# Minibinder review: ribonuclease P protein component

The target is the ribonuclease P protein component from a Clostridiales bacterium.

Target sequence: MLKTTQTLRWNYEFSRVYKRGKFATGRYLSVHCFKRSPSLKHNQTRIPIDIVRVGFTNGHGRRTAVARNRAKRLLRAAFSVYEPSVKKGYDIVFLMKATVDLPTYQEVEKELGRHLSKLDLLIDGE

Starting binder: GEQNRQIALFNRLPEELMSLSGLVPYGGKTLRHIRAYRRSLRRIARRVARLKDPEDIAFLNRHVAAIAALIDELEAAQ

A model of the two together, with the target as the first chain:
Amino acid sequence: MLKTTQTLRWNYEFSRVYKRGKFATGRYLSVHCFKRSPSLKHNQTRIPIDIVRVGFTNGHGRRTAVARNRAKRLLRAAFSVYEPSVKKGYDIVFLMKATVDLPTYQEVEKELGRHLSKLDLLIDGE
Amino acid sequence: GEQNRQIALFNRLPEELMSLSGLVPYGGKTLRHIRAYRRSLRRIARRVARLKDPEDIAFLNRHVAAIAALIDELEAAQ
Repeated sequence: MLKTTQTLRWNYEFSRVYKRGKFATGRYLSVHCFKRSPSLKHNQTRIPIDIVRVGFTNGHGRRTAVARNRAKRLLRAAFSVYEPSVKKGYDIVFLMKATVDLPTYQEVEKELGRHLSKLDLLIDGE
Repeated sequence: GEQNRQIALFNRLPEELMSLSGLVPYGGKTLRHIRAYRRSLRRIARRVARLKDPEDIAFLNRHVAAIAALIDELEAAQ
């Protein structure tokens, strides 16, 4: 990951994205985003507005631990393609659905890109 | 603590609702599948009702209702 990308770590941070953010969803995955205010803090430390923070998760369904780990790897790999173009100042959660046969990397990359574009999370001209 | 348990409980429900939202439009469409989707949605709705915060319940129940409508549309198309 780039130095300007950090990982979401705490459950309350995921809850905030789900409750206060917006999302795009499709066949294989959803993307949820929350625009941070400049005053937002964690443990009394201000969160810089010039970073993006990301979380990768999946539904529990009937998938094994191996399949859940593979789903997270697919999300991370697809995100890495878009990472240089992703706007800063957001918390973003990428959720792989536990619904259909595991998608190919190309299916994940395409759908993730559509969601990022729909949510206006890509820098202009990207 | 109890707050942390409520936050973790909350976080599981959007994940399950989003997963079910993929099954209804893109999965199997037989009466057997429709019954399974309704069972899953009822199970999720019961867990939503166990949350303590009424605004969290209301938020998640809007998603439950949207998925119920998708299931109804699928059944009508059979």

Nothing here has been assayed: the structures and all effects on binding are a model's predictions.

## The middle and end of the first helix

The first candidate has isoleucine in place of the binder's Met18, which rests against Phe23, His32 and Leu95 on the target's strands. Versus the starting design, it is predicted to be a much weaker binder. No reliable bound structure emerges. Both side chains are hydrophobic, so shape probably matters: the shorter, branched isoleucine may not reach across this patch as flexible methionine does.

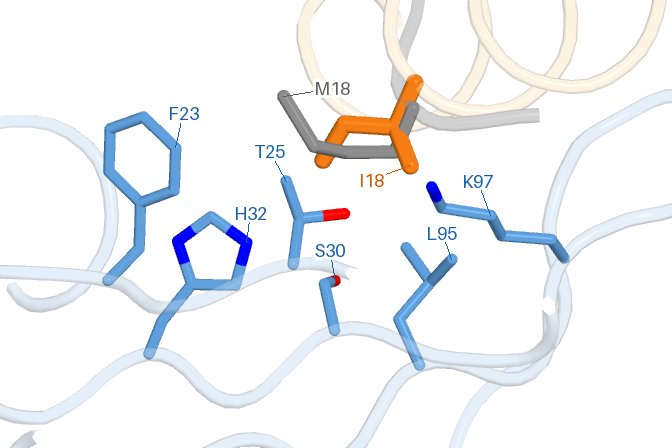
Isoleucine (orange) in place of the binder's Met18 (gray), with target residues in blue, including Phe23, His32 and Leu95. Throughout, dashed lines are the polar contacts of just the one model drawn; the description keeps to bonds found in a majority of the models.

Next comes lysine in place of the binder's Glu15, which hydrogen-bonds to the target's Thr57 and lies against its Leu95. Predicted affinity falls far below that of the working design, still the starting sequence. The binder's position becomes uncertain. Lysine cannot accept a hydrogen bond as glutamate does, and its positive charge may suit this basic target poorly.

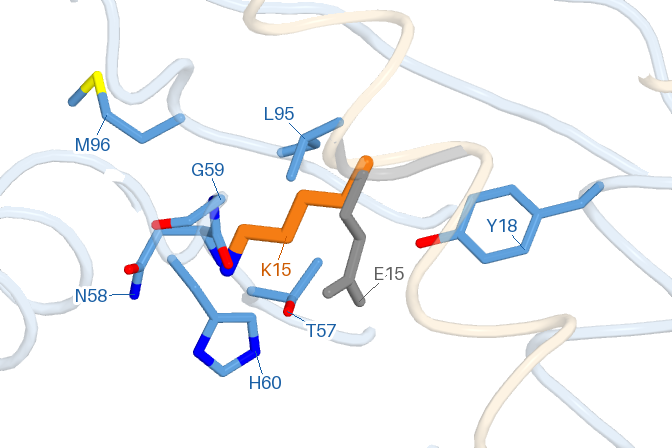
Lysine in place of Glu15, laid onto the earlier pose, near the target's Tyr18, Thr57, His60 and Leu95.

Another candidate puts valine in place of the binder's Tyr26, which leans on the target's Arg27. With this swap, the modelled complex weakens sharply and has no dependable arrangement. An aromatic ring offers arginine a broad face to lie against, which small valine probably cannot replace.

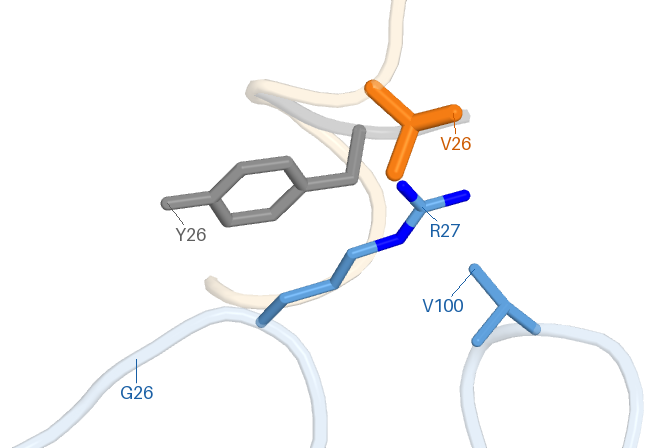
Valine in place of Tyr26, laid onto the earlier pose, beside the target's Gly26, Arg27 and Val100.

The next swap is phenylalanine in place of the binder's Pro14, which touches the target's Tyr18. On this prediction, it would make binding much stronger, and the candidate becomes the working design. Phe14 keeps the Tyr18 contact and also reaches the target's His32. Elsewhere, the binder's Glu16 now meets the target's His60, while its Ser21 loses a hydrogen bond to the target's Lys97. The larger ring likely fills space between two aromatic neighbours, and removing a proline may also steady the helix.

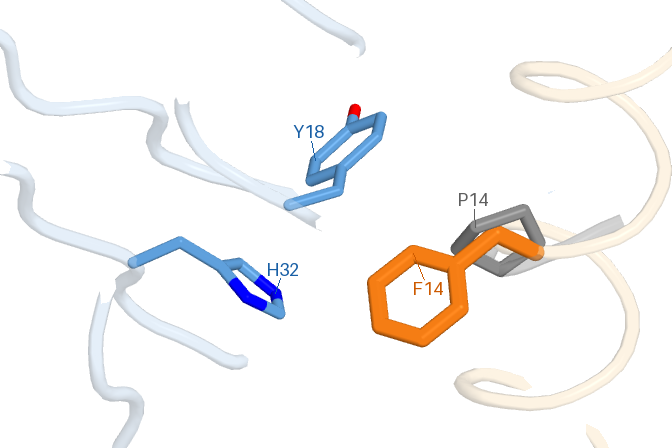
Phenylalanine in place of Pro14, with the target's Tyr18 and His32.

With Phe14 carried forward, histidine is tried in place of the binder's Ser19, which sits against the target's Lys97 and hydrogen-bonds to the backbone of its Ala98. The binder is now expected to bind far less readily. It cannot be placed with confidence. Serine's small hydroxyl can approach a backbone closely, whereas a ring probably crowds the loop.

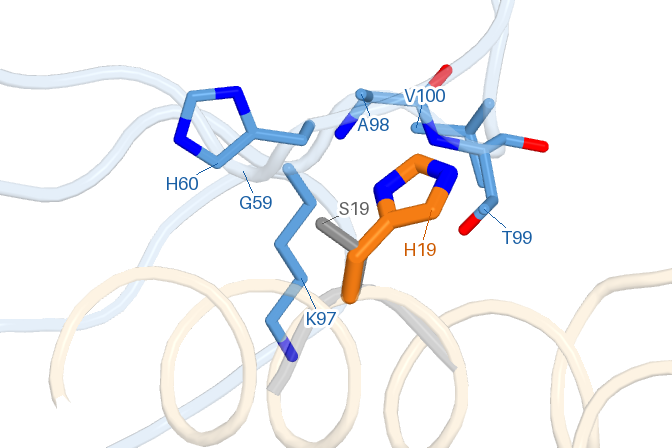
Histidine in place of Ser19, laid onto the earlier pose, near the target's His60, Lys97, Ala98 and Thr99.

## The start of the first helix

The following candidate has lysine in place of the binder's Leu9, which has no consistent contact with the target. This form is predicted to grip much less tightly, with no trustworthy binding position. The contacts do not explain the loss, though leucine may help support the binder's own fold.

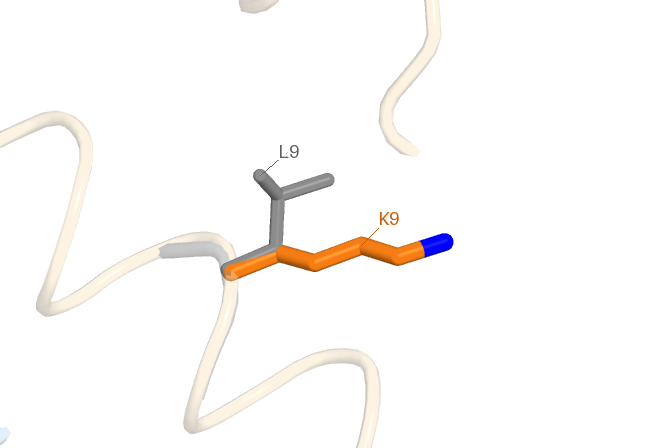
Lysine in place of Leu9, laid onto the earlier pose, with no target residue near enough to draw.

Next is serine in place of the binder's Phe10, which covers Ser15, Tyr18 and Lys19 on a target helix. Versus the working design, this candidate is computed to be the weaker binder by a wide margin. Its fit against the target is unresolved. Serine likely leaves bare most of the surface that the nonpolar ring buries.

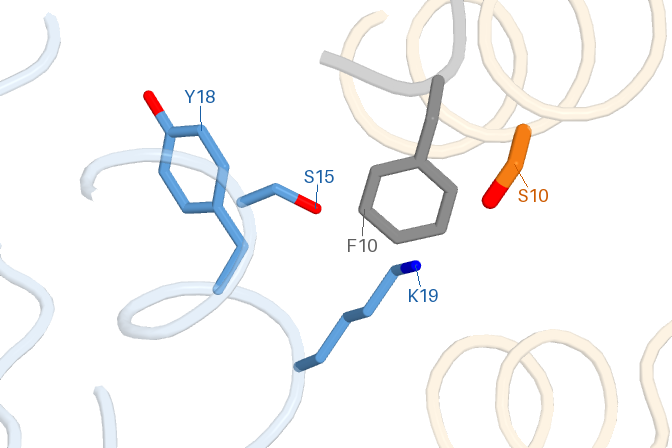
Serine in place of Phe10, with the target's Ser15, Tyr18 and Lys19.

Another swap puts methionine in place of the binder's Asn4, which only grazes the target's Asn11. Predicted affinity stands far below that of the working design, and no clear complex forms in the model. A polar group may suit this edge, but so light a contact hardly accounts for so large a drop.

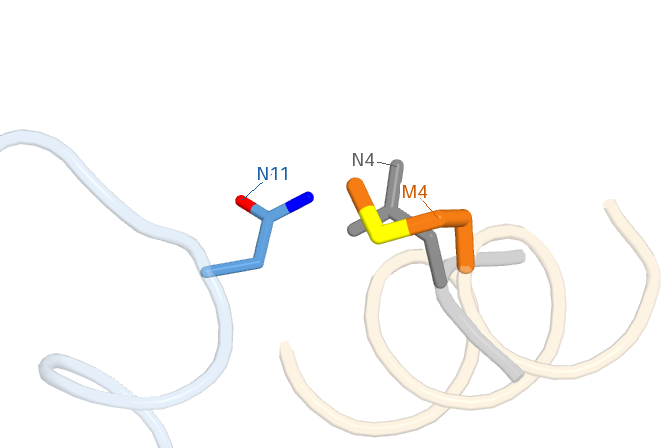
Methionine in place of Asn4, laid onto the earlier pose, beside the target's Asn11.

Histidine is then tried in place of the binder's Phe10, again facing the target's Ser15, Tyr18 and Lys19. Owing to this swap, the computed complex weakens greatly. Its geometry is again uncertain. Taken with serine, this suggests that a ring alone is not enough and that the site prefers a large, nonpolar one.

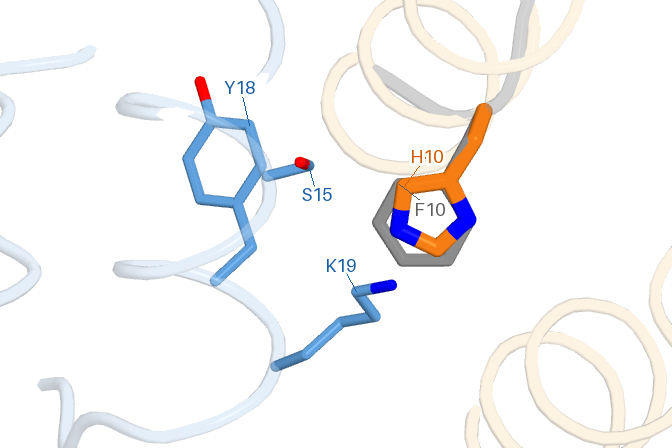
Histidine in place of Phe10, laid onto the earlier pose, with the target's Ser15, Tyr18 and Lys19.

## The glutamates beside the target's His60

The next candidate has methionine in place of the binder's Glu16, which rests on the target's His60. On this prediction, binding would be much weaker. No credible bound arrangement results. Methionine has similar length but no polar tip, which may matter beside histidine.

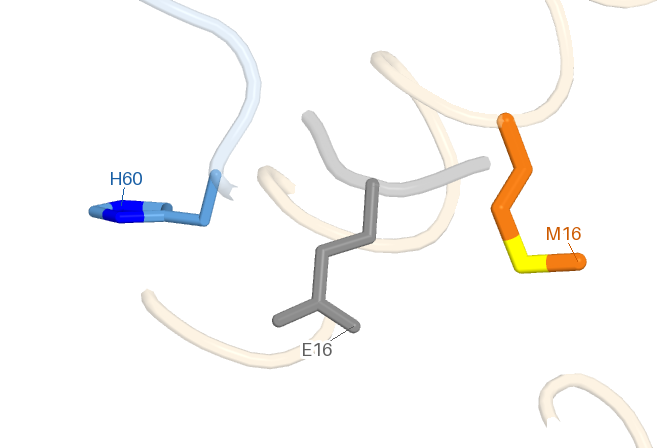
Methionine in place of Glu16, laid onto the earlier pose, beside the target's His60.

Then comes aspartate in place of the binder's Glu15, which in the working design hydrogen-bonds to the target's Tyr18 and His60 and lies against its Tyr18 and Leu95. This binder is predicted to bind far less readily, and where it sits is unclear. Aspartate keeps the charge but is one carbon shorter. Together with the lysine result, that suggests the position needs both the acidic group and the reach.

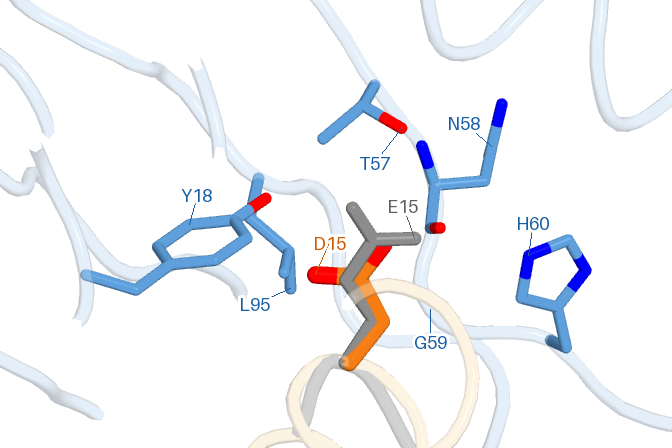
Aspartate in place of Glu15, laid onto the earlier pose, near the target's Tyr18, Thr57, His60 and Leu95.

## The end of the first helix

Isoleucine is tried in place of the binder's Leu23, which touches the target's Thr99 in the starting design but has no steady partner in the working design. The isoleucine form is expected to grip much less tightly. The model finds no convincing placement. Contacts offer no explanation, although branching next to the backbone tends to suit a helix poorly.

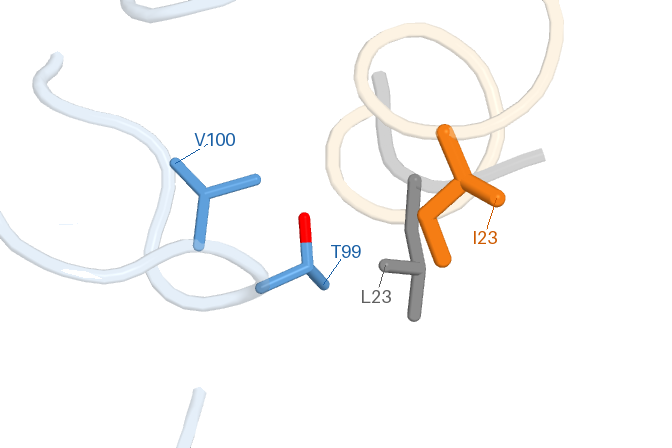
Isoleucine in place of Leu23, with the target's Thr99 and Val100.

The next swap is lysine in place of the binder's Pro25, which also lacks a lasting target contact. Versus the working design, this candidate is predicted to be a much stronger binder, and it takes over that role. Lys25 only brushes the target's Thr25, and the binder's Ser19 gains contact with the target's Ala98. These additions seem small for the effect. Removing the proline may let the helix settle better against the target, so lysine's own chemistry need not be the cause.

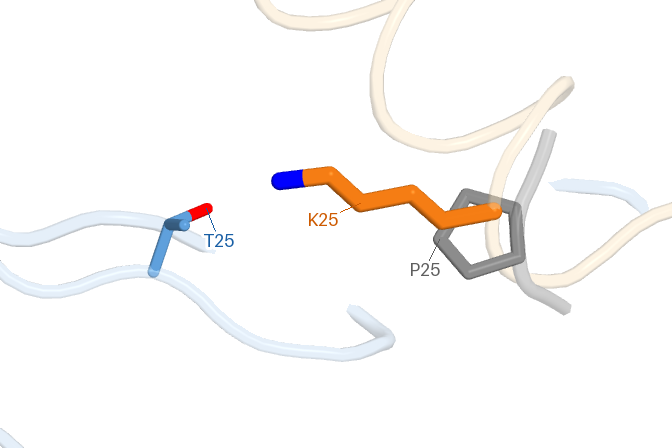
Lysine in place of Pro25, beside the target's Thr25.

## The target's loops at His60 and Thr99

With Phe14 and Lys25 both present, methionine is again tried in place of the binder's Glu16, still against the target's His60. Computed affinity lies far below that of the working design, once more without a reliable structure. Seeing this in both backgrounds suggests that the swap itself is the problem.

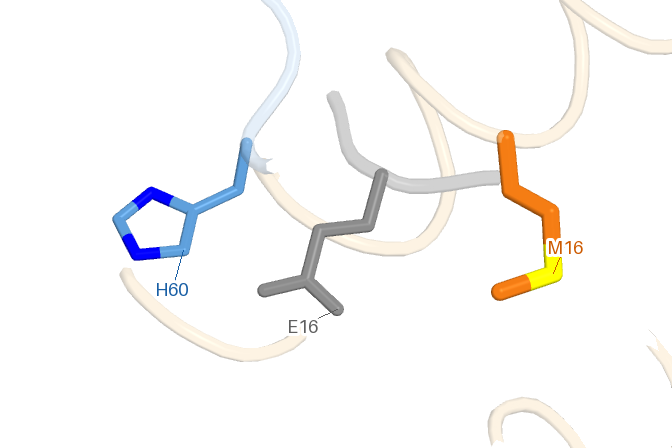
Methionine in place of Glu16, laid onto the earlier pose, with the target's His60.

Another candidate has tyrosine in place of that same Glu16, the binder residue resting on the target's His60. With this swap, the modelled complex holds about as well as before, and the working design is unchanged. Tyr16 keeps the His60 contact, while the binder's Ser19 loses touch with the target's Lys97. Negative charge therefore seems dispensable. Glutamate and tyrosine both have polar tips that methionine lacks, though no hydrogen bond appears here to confirm that explanation.

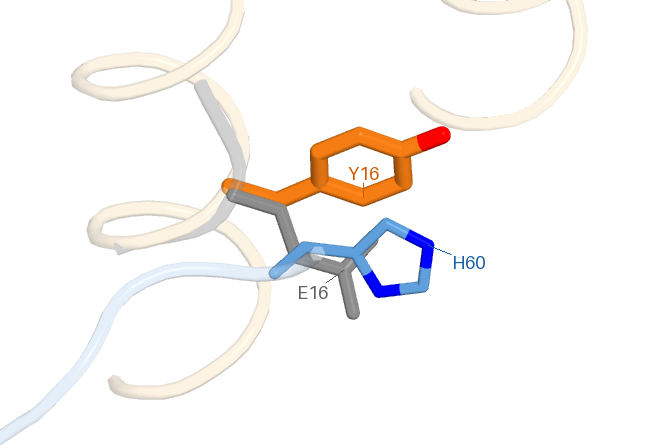
Tyrosine in place of Glu16, beside the target's His60.

Glutamate is then tried in place of the binder's Leu23, which now lies against the target's Thr99. On this prediction, binding would be about the same, and the swap is not carried forward. Glu23 just skims the target's Ala98, while the binder's Glu15 gains a hydrogen bond and packing with the target's His60. Hydrophobicity seems optional at position 23. Leucine and glutamate both favor helices, which fits the branching explanation for isoleucine, although that swap was made before Lys25 was added.

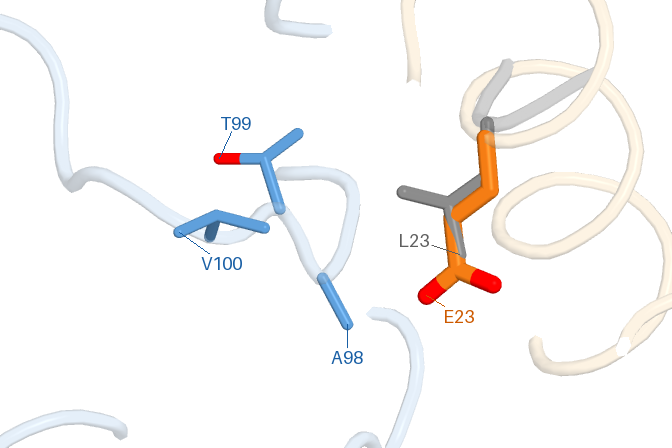
Glutamate in place of Leu23, with the target's Ala98, Thr99 and Val100.

## The whole interface

The best design overall has phenylalanine in place of Pro14 and lysine in place of Pro25. It is predicted to bind far better than the starting design, with a confidently modelled interface.

Final binder: GEQNRQIALFNRLFEELMSLSGLVKYGGKTLRHIRAYRRSLRRIARRVARLKDPEDIAFLNRHVAAIAALIDELEAAQ

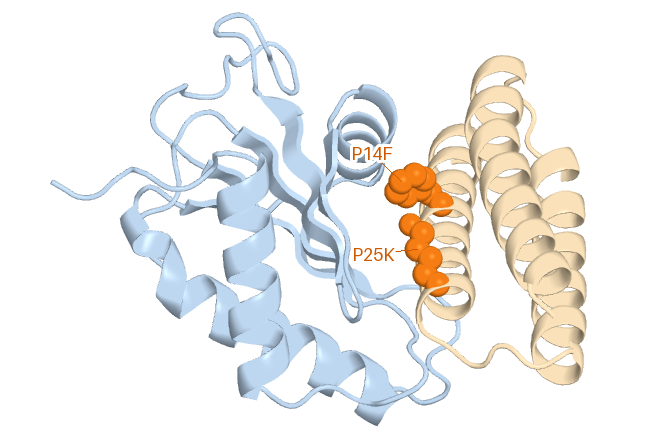
The final complex, with the target in pale blue, the binder in pale orange and the side chains that differ from the start as orange spheres.

The predictions favor one long binder helix spanning the target's helix, strands and loops. On the binder, they favor large nonpolar rings at positions 10 and 14, around the target's Ser15, Tyr18, Lys19 and His32, and flexible methionine at 18, over the target's Phe23, His32 and Leu95. Binder position 15 suits full-length glutamate near the target's Tyr18, position 19 a small hydroxyl against its Ala98 backbone, and position 26 an aromatic ring beside its Arg27. The binder's position 16 accepts glutamate or tyrosine, and 23 accepts leucine or glutamate.

The binder's Ile7, Asn11, Arg12 and Phe59 also make contacts, and its Asp56 forms a salt bridge with the target's Lys19, but none of these was varied.

In the binder, the predictions argue against proline at 14 or 25, isoleucine or valine at the helix positions where they were tried, methionine at 16 and bulk at 19. They also favor keeping Asn4 and Leu9, since even residues with little or no target contact can be costly to replace.